Tuning an antibody against a YjcQ family protein

The target is a YjcQ family protein from Lentibacillus, or possibly one domain of it. The site combines two loop regions with neighbouring helices and a little strand, and it mixes charged, polar and hydrophobic side chains.

Target sequence: MGFSRRKLRYSIIKEFDKGERPTHETFGVNQEDYVKFLRELQDDGYITGITFTKTSLLGRPRPTPLGEKYVDENSPLARSYRTAKELRDWIRL

The binder is an antibody Fv with a heavy chain (HC) and a light chain (LC). Residues are numbered sequentially along each chain, not by an antibody scheme.

Starting design: VH: EVQLVESGGGLVKPGGSLRLSCAASGFTLGDYNVNWVRQAPGKGLEWVGRIAAKLFGSPTDYAAPVKGRFTISRDDSKNTLYLQMNSLKSEDTAVYYCTTDVLSSVSFYHIHYWGQGTLVTVSS VL: QSVLTQPPSVSGAPGQRVTISCTGSSSNFADEYGVYWYQQLPGTAPKLIIYGDSKRPSGVPDRFSASKSGPSASLAITGLQAEDEADYYCQSYDESLDGAPVFGTGTKVTVL

Predicted complex (target, then binder):
């Protein structure tokens, strides 16, 4: 099962901006894909504050200005959702 | 309704072996770093070892006093953690807890769970 | 350090404030690890009461608070109640040991 990279990026940044700590289960994606995607988001400059060690993800993740701009530019794609299921359905391809 | 339940504790003579189990329910154990922590009678908490999440290839790490004698493993099909204890010494006498690491491999704020512990007594 | 230093005991009357120190090294208290506090009531497993230096899990009263500065952390209990009588442990990690968990020596809180 695939997921929209654009929608997942938006959702992760929004959650981090709210101070939330979502997991792979929050978005209905497998853990390996989620952690790989977090690394990509940080490497690409959308988020910051994650230290990846041999055994852990550490730190206090937060958006960068690029991440904030991305959210602003993609807000018309977002739809109101009231449940975790609605969020997961929205992200899926 | 997350639970961790340890079992397998008991009385064993010095030099003996014992295997502890920690059965998890309500979450997938292999998604988290999981520790064994022990507490000798009347003493404080002591970290024993850790198995990392499947994502990191499940490497294990051990405290110096137990390295070479204790082995941590996980059976994902049973959602169960094990501690194999060999060459036991009287100083290994403690209540043994399994607990998820506060720094989960995929959570920056933890879901943090402790079992109720299982007593291991090493005595002649 | 392989252990964090705490006072063996502190005491206070009901309604008073008590504090518990937790001392290690700067490598124990690196910002990305955080400091954690556990309450252990007699005969029970430890319970997490503070995470990430100063945050409380749901259900933990706001009379528990904590802070970190340099190689030191502190837990404060205000409005001390009889039910707060327990052992308290700080916990961090040791960066020099590849992030191994490190517990404090423990502090017994006595309510007079």
């Amino acid at each position: 099962m695939g997921f929209s990279r654009r929608k997942l990026r938006y959702s992760i940044i929004k959650e981090f901006d709210k101070g939330e700590r979502p997991t792979h289960e929050t978005f209905g994606v497998n853990q390996e894909d989620y952690v790989k995607f977090l690394r990509e988001l940080q490497d690409d400059g959308y988020i910051t504050g994650i230290t990846f060690t041999k055994t852990s993800l550490l730190g206090r993740p937060r958006p960068t200005p690029l991440g904030e701009k991305y959210v602003d530019e993609n807000s018309p794609l977002a739809r109101s959702y009231r449940t975790a299921k609605e969020l997961r359905d929205w992200i899926r391809l | 309704e997350v639970q961790l339940v340890e079992s397998g504790g008991g009385l064993v003579k010095p030099g003996g072996s014992l295997r502890l189990s920690c059965a998890a329910s309500g979450f997938t154990l292999g998604d988290y770093n999981v520790n064994w922590v022990r507490q000798a009678p009347g003493k404080g908490l002591e970290w024993v070892g850790r198995i990392a999440a499947k994502l990191f290839g499940s490497p294990t790490d051990y405290a110096a006093p137990v390295k070479g004698r204790f082995t941590i493993s996980r059976d994902d099909s049973k959602n169960t953690l094990y501690l194999q204890m060999n060459s036991l010494k009287s100083e290994d006498t403690a209540v043994y807890y399994c607990t998820t690491d506060v720094l989960s491999s995929v959570s920056f704020y933890h879901i943090h769970y402790w079992g109720q512990g299982t007593l291991v007594t090493v005595s002649s | 350090q392989s252990v964090l230093t705490q006072p063996p005991s502190v005491s206070g009357a009901p309604g008073q404030r008590v504090t518990i120190s937790c001392t290690g090294s700067s490598s124990n208290f690196a910002d990305e690890y955080g400091v954690y506090w556990y309450q252990q009531l007699p005969g029970t497993a430890p319970k997490l009461i503070i995470y990430g230096d100063s945050k409380r899990p749901s259900g933990v009263p706001d009379r528990f608070s904590a802070s970190k500065s340099g190689p030191s952390a502190s837990l404060a209990i205000t409005g001390l109640q009889a039910e707060d009588e327990a052992d308290y442990y700080c916990q961090s990690y040791d960066e020099s040991l590849d992030g191994a968990p490190v517990f404090g020596t423990g502090t017994k809180v006595t309510v007079l």

Every structure and outcome here is computed, and none comes from a binding experiment. Each round makes one or more substitutions in the baseline, the best design so far, and is compared with it.

Problem: Round 1 tries HC F108L. The phenylalanine rests against target Arg21, Leu38, Ile50, Leu57, Leu58 and Pro61. What does leucine do in its place?

Solution: The design ranks about the same, so the baseline stays. Leucine finds no lasting contact and HC Asn33 loses its hydrogen bond to target Ser56, but HC Val106 now meets target Leu57. That gain may offset some of the loss.

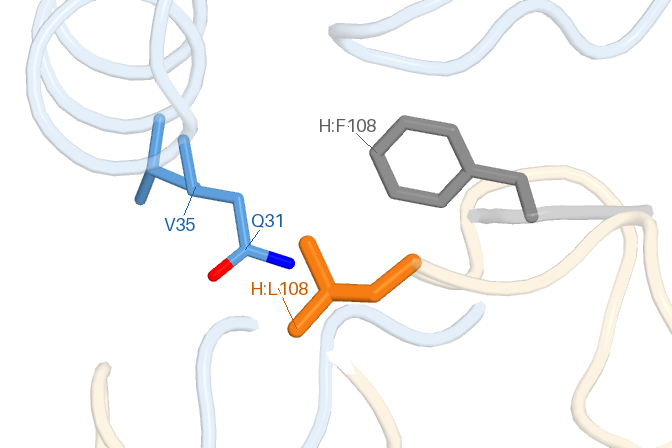
HC F108L near target Gln31 and Val35, with the old binder overlaid on the new pose, the old side chain gray, the new one orange and target residues blue. Only one of the repeated predictions is pictured each time, with dashes for its possible hydrogen bonds; only those that persist from model to model count as bonds in the text.

Problem: Round 2 pairs HC R50S with LC D98N. The arginine grazes target Thr55, and the aspartate grazes target Lys54. Does removing both charges matter?

Solution: The modelled interaction hardly changes, and neither substitution is kept. Neither new side chain holds a contact, and the old ones probably contribute little.

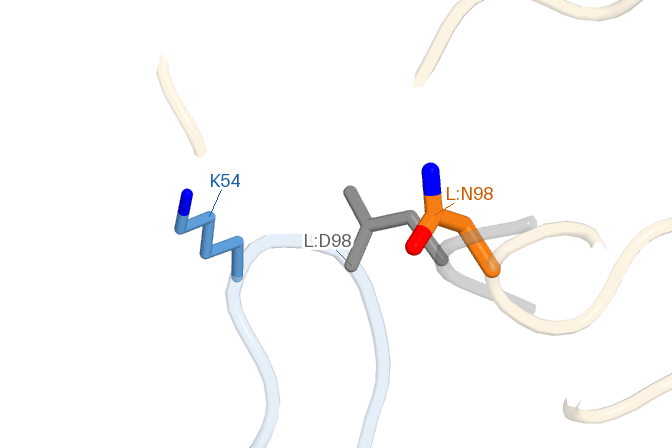
LC D98N beside target Lys54.

Problem: Round 3 makes HC S107P in CDR-H3, where the serine brushes target Thr23. How does a rigid proline fare?

Solution: It finishes level with the baseline and is set aside. Proline leans on target Leu58 and HC Tyr32 gains a hydrogen bond to target Glu25, while HC Asn33 loses its bond to target Ser56. These changes may cancel out.

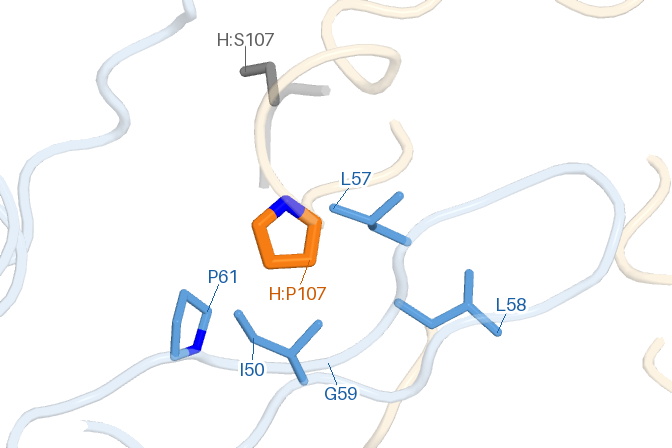
HC S107P, overlaid near target Ile50, Leu57, Leu58 and Pro61.

Problem: Round 4 combines HC L55K and LC D53N. The leucine sits against target Glu32 and Val35, and the aspartate forms a salt bridge with target Arg60. What follows from adding one charge and removing another?

Solution: The modelled interaction gets far weaker, and the pair is dropped. The binder cannot be placed reliably. Lysine may suit hydrophobic target Val35 poorly, and asparagine cannot form a salt bridge, but their effects cannot be separated.

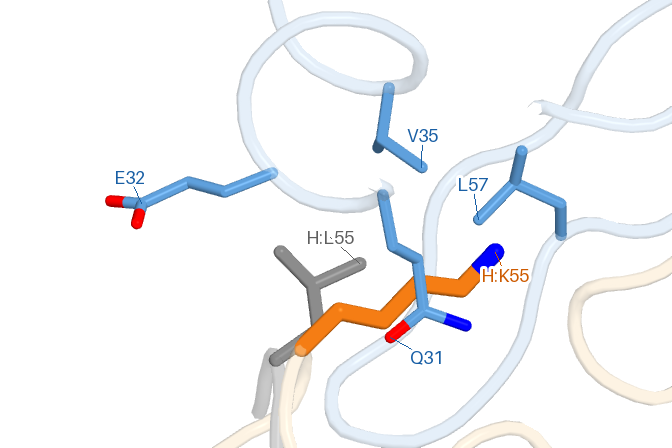
HC L55K laid onto the earlier pose, near target Gln31, Glu32 and Val35.

Problem: Round 5 tests HC F56E in CDR-H2. The ring lies along the target loop at Lys54, Thr55 and Ser56. How does an acid do near that lysine?

Solution: It ranks far worse and is discarded. No dependable binding geometry emerges. The loop probably needs the ring's broad nonpolar face more than it needs an opposite charge.

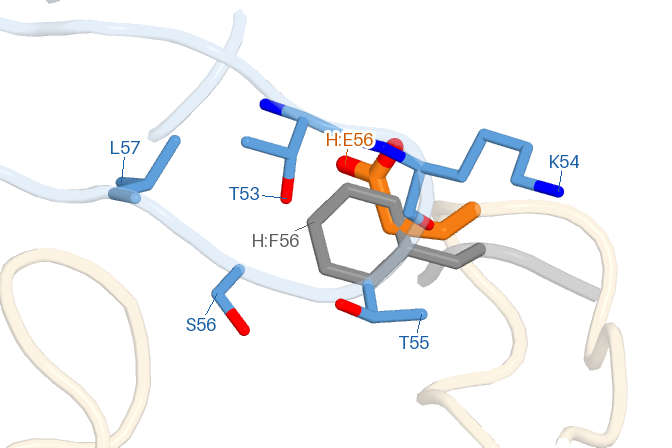
HC F56E beside the target loop from Thr53 to Leu57.

Problem: Round 6 brings HC R50T and HC Y109W. The old residues make glancing contact with target Thr55 and Arg21, respectively. What comes of shrinking one and enlarging the other?

Solution: The ranking holds about steady, and so the baseline remains. Threonine has no regular partner, tryptophan only skims target Arg21, Gly59 and Arg60, and HC Val106 settles against target Thr23. The bigger ring seems to add little close contact.

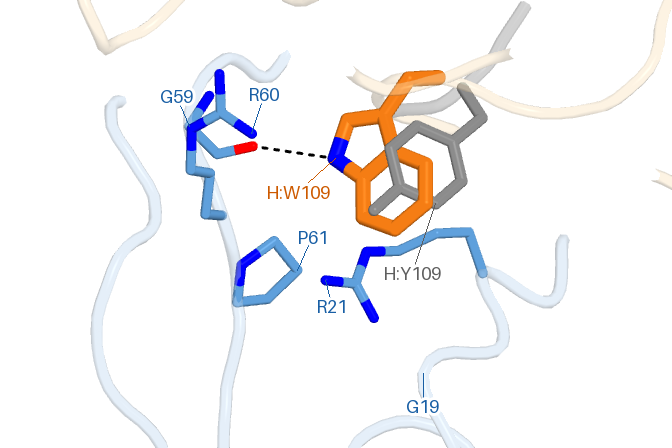
HC Y109W with target Arg21, Gly59 and Arg60.

Problem: Round 7 introduces HC G30I and HC S104H. Neither original residue consistently touches the target. Do larger side chains make a difference?

Solution: The modelled interaction is much the same, and both are left behind. Isoleucine stays out of contact and histidine just reaches target Arg21 and Thr23, probably too lightly to matter.

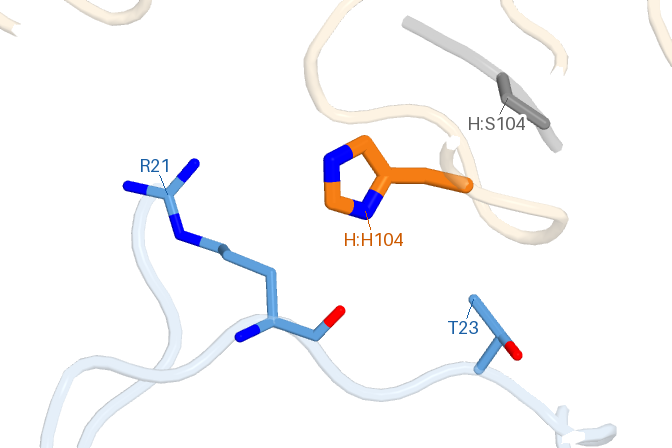
HC S104H, overlaid near target Arg21 and Thr23.

Problem: Round 8 joins HC P59A with HC S105R. The proline brushes target Thr55, and the serine brushes target Ser56 and Leu57. How does the design respond?

Solution: It ranks worse, so the baseline stands. The binder's placement is uncertain. Arginine may crowd the target loop, or losing proline may loosen CDR-H2.

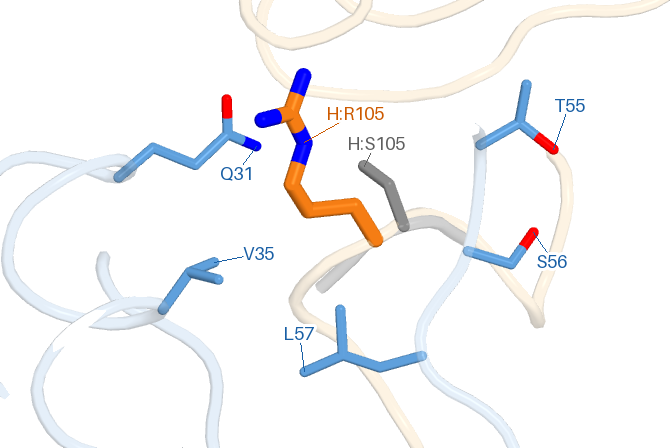
HC S105R among target Gln31, Val35, Ser56 and Leu57.

Problem: Round 9 tries HC F56L, again replacing the ring beside target Lys54, Thr55 and Ser56. What happens when the replacement is hydrophobic?

Solution: The modelled interaction gets weaker, and phenylalanine stays. There is no trustworthy pose to inspect, but the penalty is smaller than with glutamate. This suggests that nonpolar character helps and that the ring's size or flatness matters too.

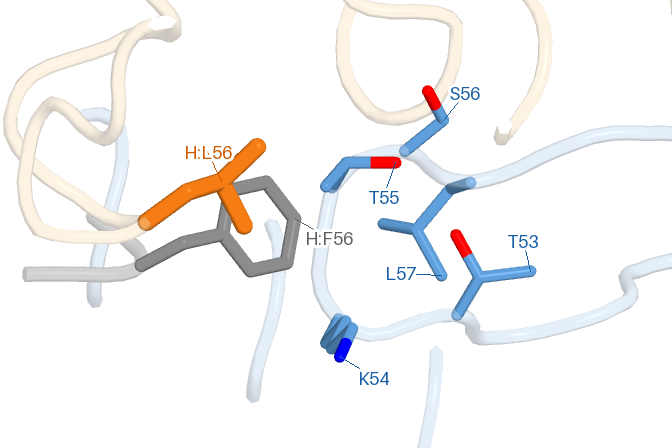
HC F56L beside the target loop from Thr53 to Leu57.

Problem: Round 10 makes HC L103F and HC Y109I. The leucine lightly touches target Ser56 and Leu58, and the tyrosine grazes target Arg21. Does relocating an aromatic ring within CDR-H3 change anything?

Solution: The result is roughly a tie, and neither is adopted. Phenylalanine meets target Gln31, HC Val106 meets target Leu57, and isoleucine holds no contact. The contacts do not explain why this extra packing brings no gain.

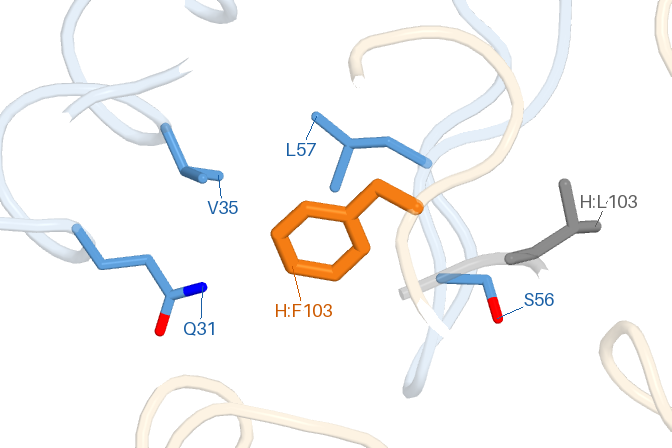
HC L103F, overlaid near target Gln31, Val35, Ser56 and Leu57.

Problem: Round 11 tests HC D31Y in CDR-H1. The aspartate lies against target His24 and Gln31, with a hydrogen bond to the first and a backbone hydrogen bond to the second, and sits near target Glu25. How does tyrosine compare?

Solution: The modelled interaction gets stronger, and HC D31Y enters the baseline. Tyrosine gives up the bond to target His24 but keeps the packing and the backbone bond. The likely benefit is relief of repulsion from negatively charged target Glu25.

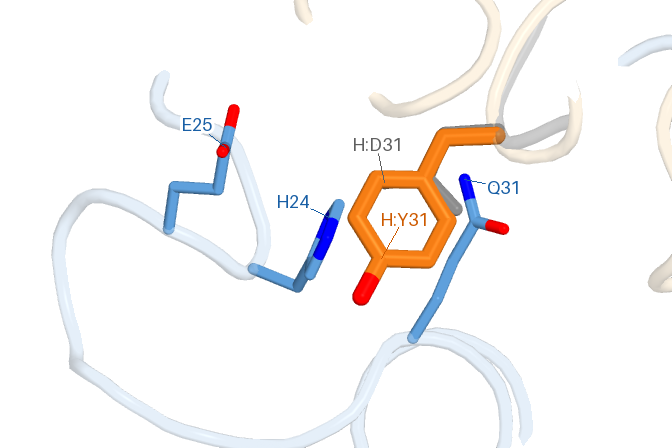
HC D31Y with target His24, Glu25 and Gln31.

Problem: Round 12 combines HC L55V and HC S105G. In this baseline the leucine rests on target Gln31, Glu32 and Val35, and the serine on target Arg21. What does trimming both do?

Solution: The pair ranks better and is carried forward. Valine covers the same target residues, while glycine has no stable contact at this stage. A compact hydrophobe may fit more neatly, or glycine may let CDR-H3 relax, but neither can be credited alone.

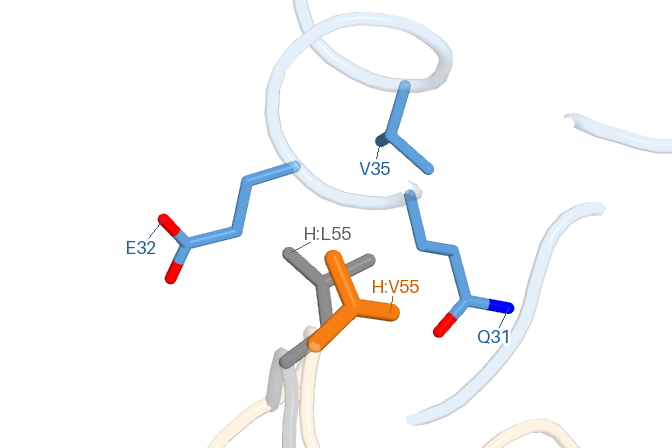
HC L55V against target Gln31, Glu32 and Val35.

Problem: Round 13 tries HC S107N, where the serine now has no regular partner on the target. What does an amide do there?

Solution: The ranking scarcely moves, and serine stays. Asparagine skims target Arg21, Pro22 and Thr23, while HC Tyr109 stops packing against target Arg21 and LC Asp98 loses a hydrogen bond to target Thr55. It looks like an even trade.

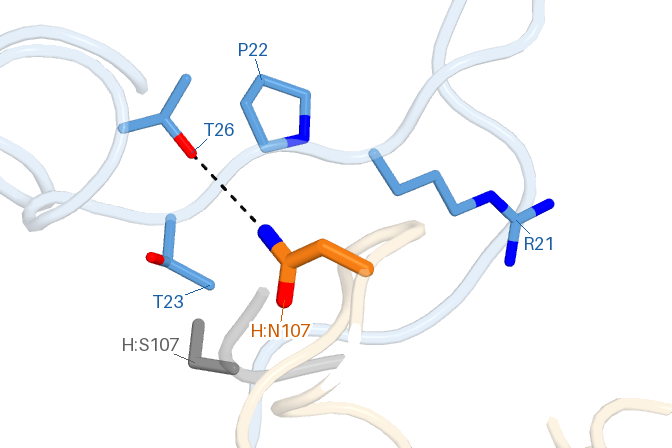
HC S107N, overlaid near target Arg21, Pro22 and Thr23.

Problem: Round 14 pairs HC F108T with LC Y33Q. The phenylalanine contacts target Arg21, Ile50, Leu57, Leu58 and Pro61, and the tyrosine also meets target Leu58. How do smaller polar residues fare?

Solution: This design ranks worse and is not kept. Threonine only grazes target Arg21, glutamine only grazes target Leu58, and LC Asp31 loses its salt bridge to target Arg60. Since HC F108L is tolerated, the cost may come from polarity at that position, from losing the LC ring, or from both.

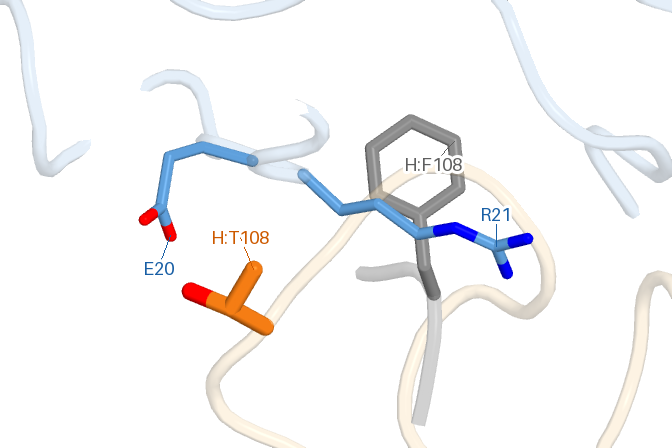
HC F108T, overlaid near target Glu20 and Arg21.

Problem: Round 15 makes HC Y109N and HC I111F. The tyrosine leans on target Arg21, while the isoleucine has no consistent target contact. What is their joint effect?

Solution: The modelled interaction gets stronger, and both join the baseline. Yet asparagine merely brushes target Arg21 and Thr23, and phenylalanine holds no contact. LC Asp31 loses its salt bridge and backbone hydrogen bond to target Arg60, and LC Glu32 loses its backbone bond to target Gly59. The contacts do not explain this gain.

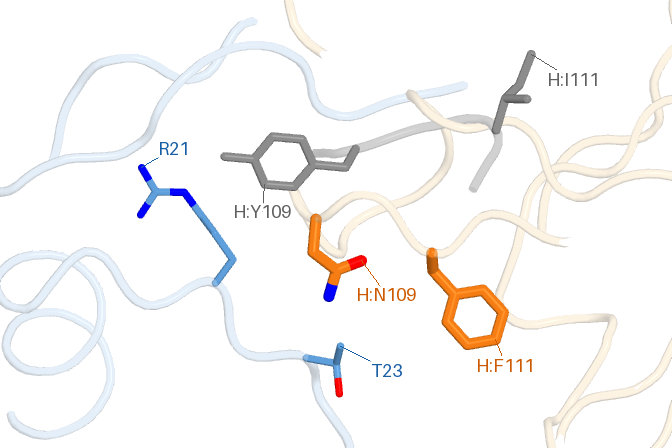
HC Y109N and HC I111F with target Arg21 and Thr23.

Problem: Round 16 combines HC S107N with LC K55N. The serine now grazes target Pro22 and Thr23, and the lysine sits near the like charge of target Arg60. What do asparagines change?

Solution: The design ranks about even, so the baseline is unchanged. HC Asn107 settles on target Thr23, and LC Asn55 has no lasting contact. The repulsion it removes is probably mild.

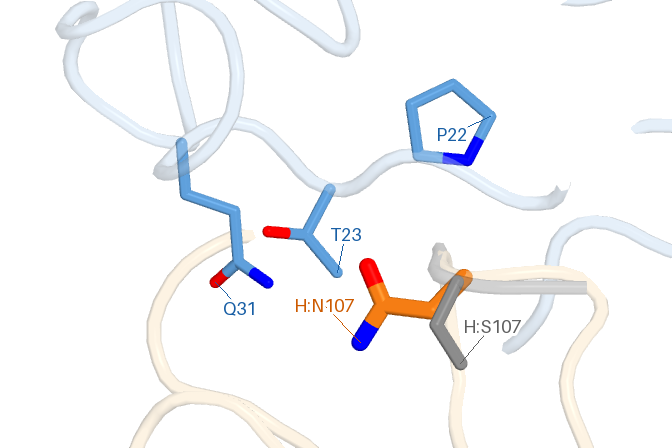
HC S107N with target Pro22, Thr23 and Gln31.

Problem: Round 17 tests HC V55N. The valine sits against target Gln31, Glu32 and Val35. How does a polar residue of similar size do on this mixed surface?

Solution: It ranks far worse, and valine stays. The prediction yields no reliable pose. This position probably needs nonpolar contact with the target helix, which also fits the round containing HC L55K.

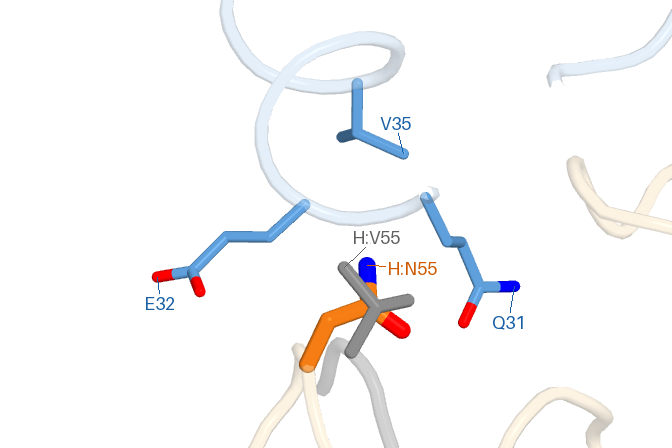
HC V55N with target Gln31, Glu32 and Val35.

Problem: Round 18 brings LC D53N and LC G99F. Neither old residue holds a target contact in this baseline. What comes of removing a charge and adding a ring?

Solution: The modelled interaction gets weaker, and the pair is dropped. Phenylalanine reaches target Thr53 and Leu58, but HC Phe108 and LC Glu32 lose their packing against that leucine. The new ring may displace them, although an effect of LC D53N cannot be excluded.

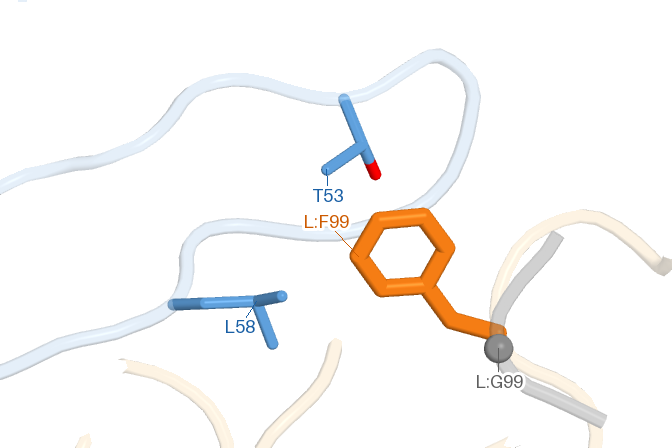
LC G99F with target Thr53 and Leu58.

The best design is the baseline from round 15, carrying D31Y, L55V, S105G, Y109N and I111F, all on the HC. It ranks far better than the start, and its predicted interface is moderately confident.

Final design: VH: EVQLVESGGGLVKPGGSLRLSCAASGFTLGYYNVNWVRQAPGKGLEWVGRIAAKVFGSPTDYAAPVKGRFTISRDDSKNTLYLQMNSLKSEDTAVYYCTTDVLSGVSFNHFHYWGQGTLVTVSS VL: QSVLTQPPSVSGAPGQRVTISCTGSSSNFADEYGVYWYQQLPGTAPKLIIYGDSKRPSGVPDRFSASKSGPSASLAITGLQAEDEADYYCQSYDESLDGAPVFGTGTKVTVL

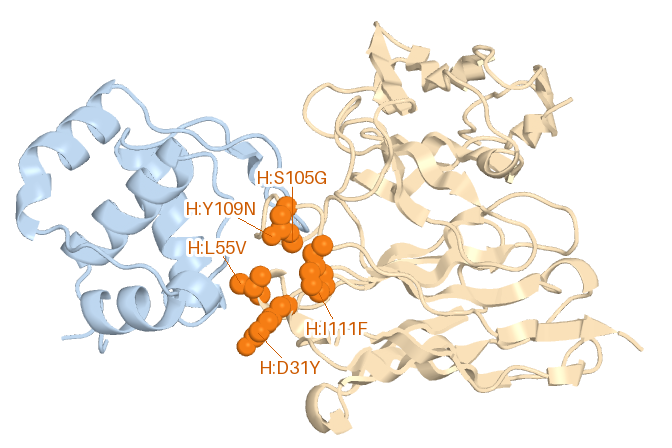
The final complex, with the target pale blue, the binder pale orange and side chains that differ from the start as orange spheres.

So what does this target want? The predictions most clearly favor two nonpolar side chains in CDR-H2: an aliphatic one like HC Val55 against target Gln31, Glu32 and Val35, and an aromatic one like HC Phe56 along target Lys54 to Leu57. Nearby, HC Asn33 supplies hydrogen bonds to target Thr55 and Ser56. Beside target His24 and Glu25, the predictions prefer neutral HC Tyr31 to an acid.

They also favor hydrophobic cover around target Leu58, supplied by HC Leu103, HC Phe108 and LC Tyr33, although leucine can replace that phenylalanine in the starting design. HC Gly105 ends up with a backbone hydrogen bond to target Leu57, so a small residue looks suitable there. Like HC Asn109 and HC Phe111, however, it is supported only as part of a pair.

The predictions argue against polar replacements for HC Val55, giving up the ring of HC Phe56, and making HC Phe108 and LC Tyr33 polar together. More tentatively, they discourage added bulk at HC Gly105 or LC Gly99, where it may crowd contacts the binder already makes.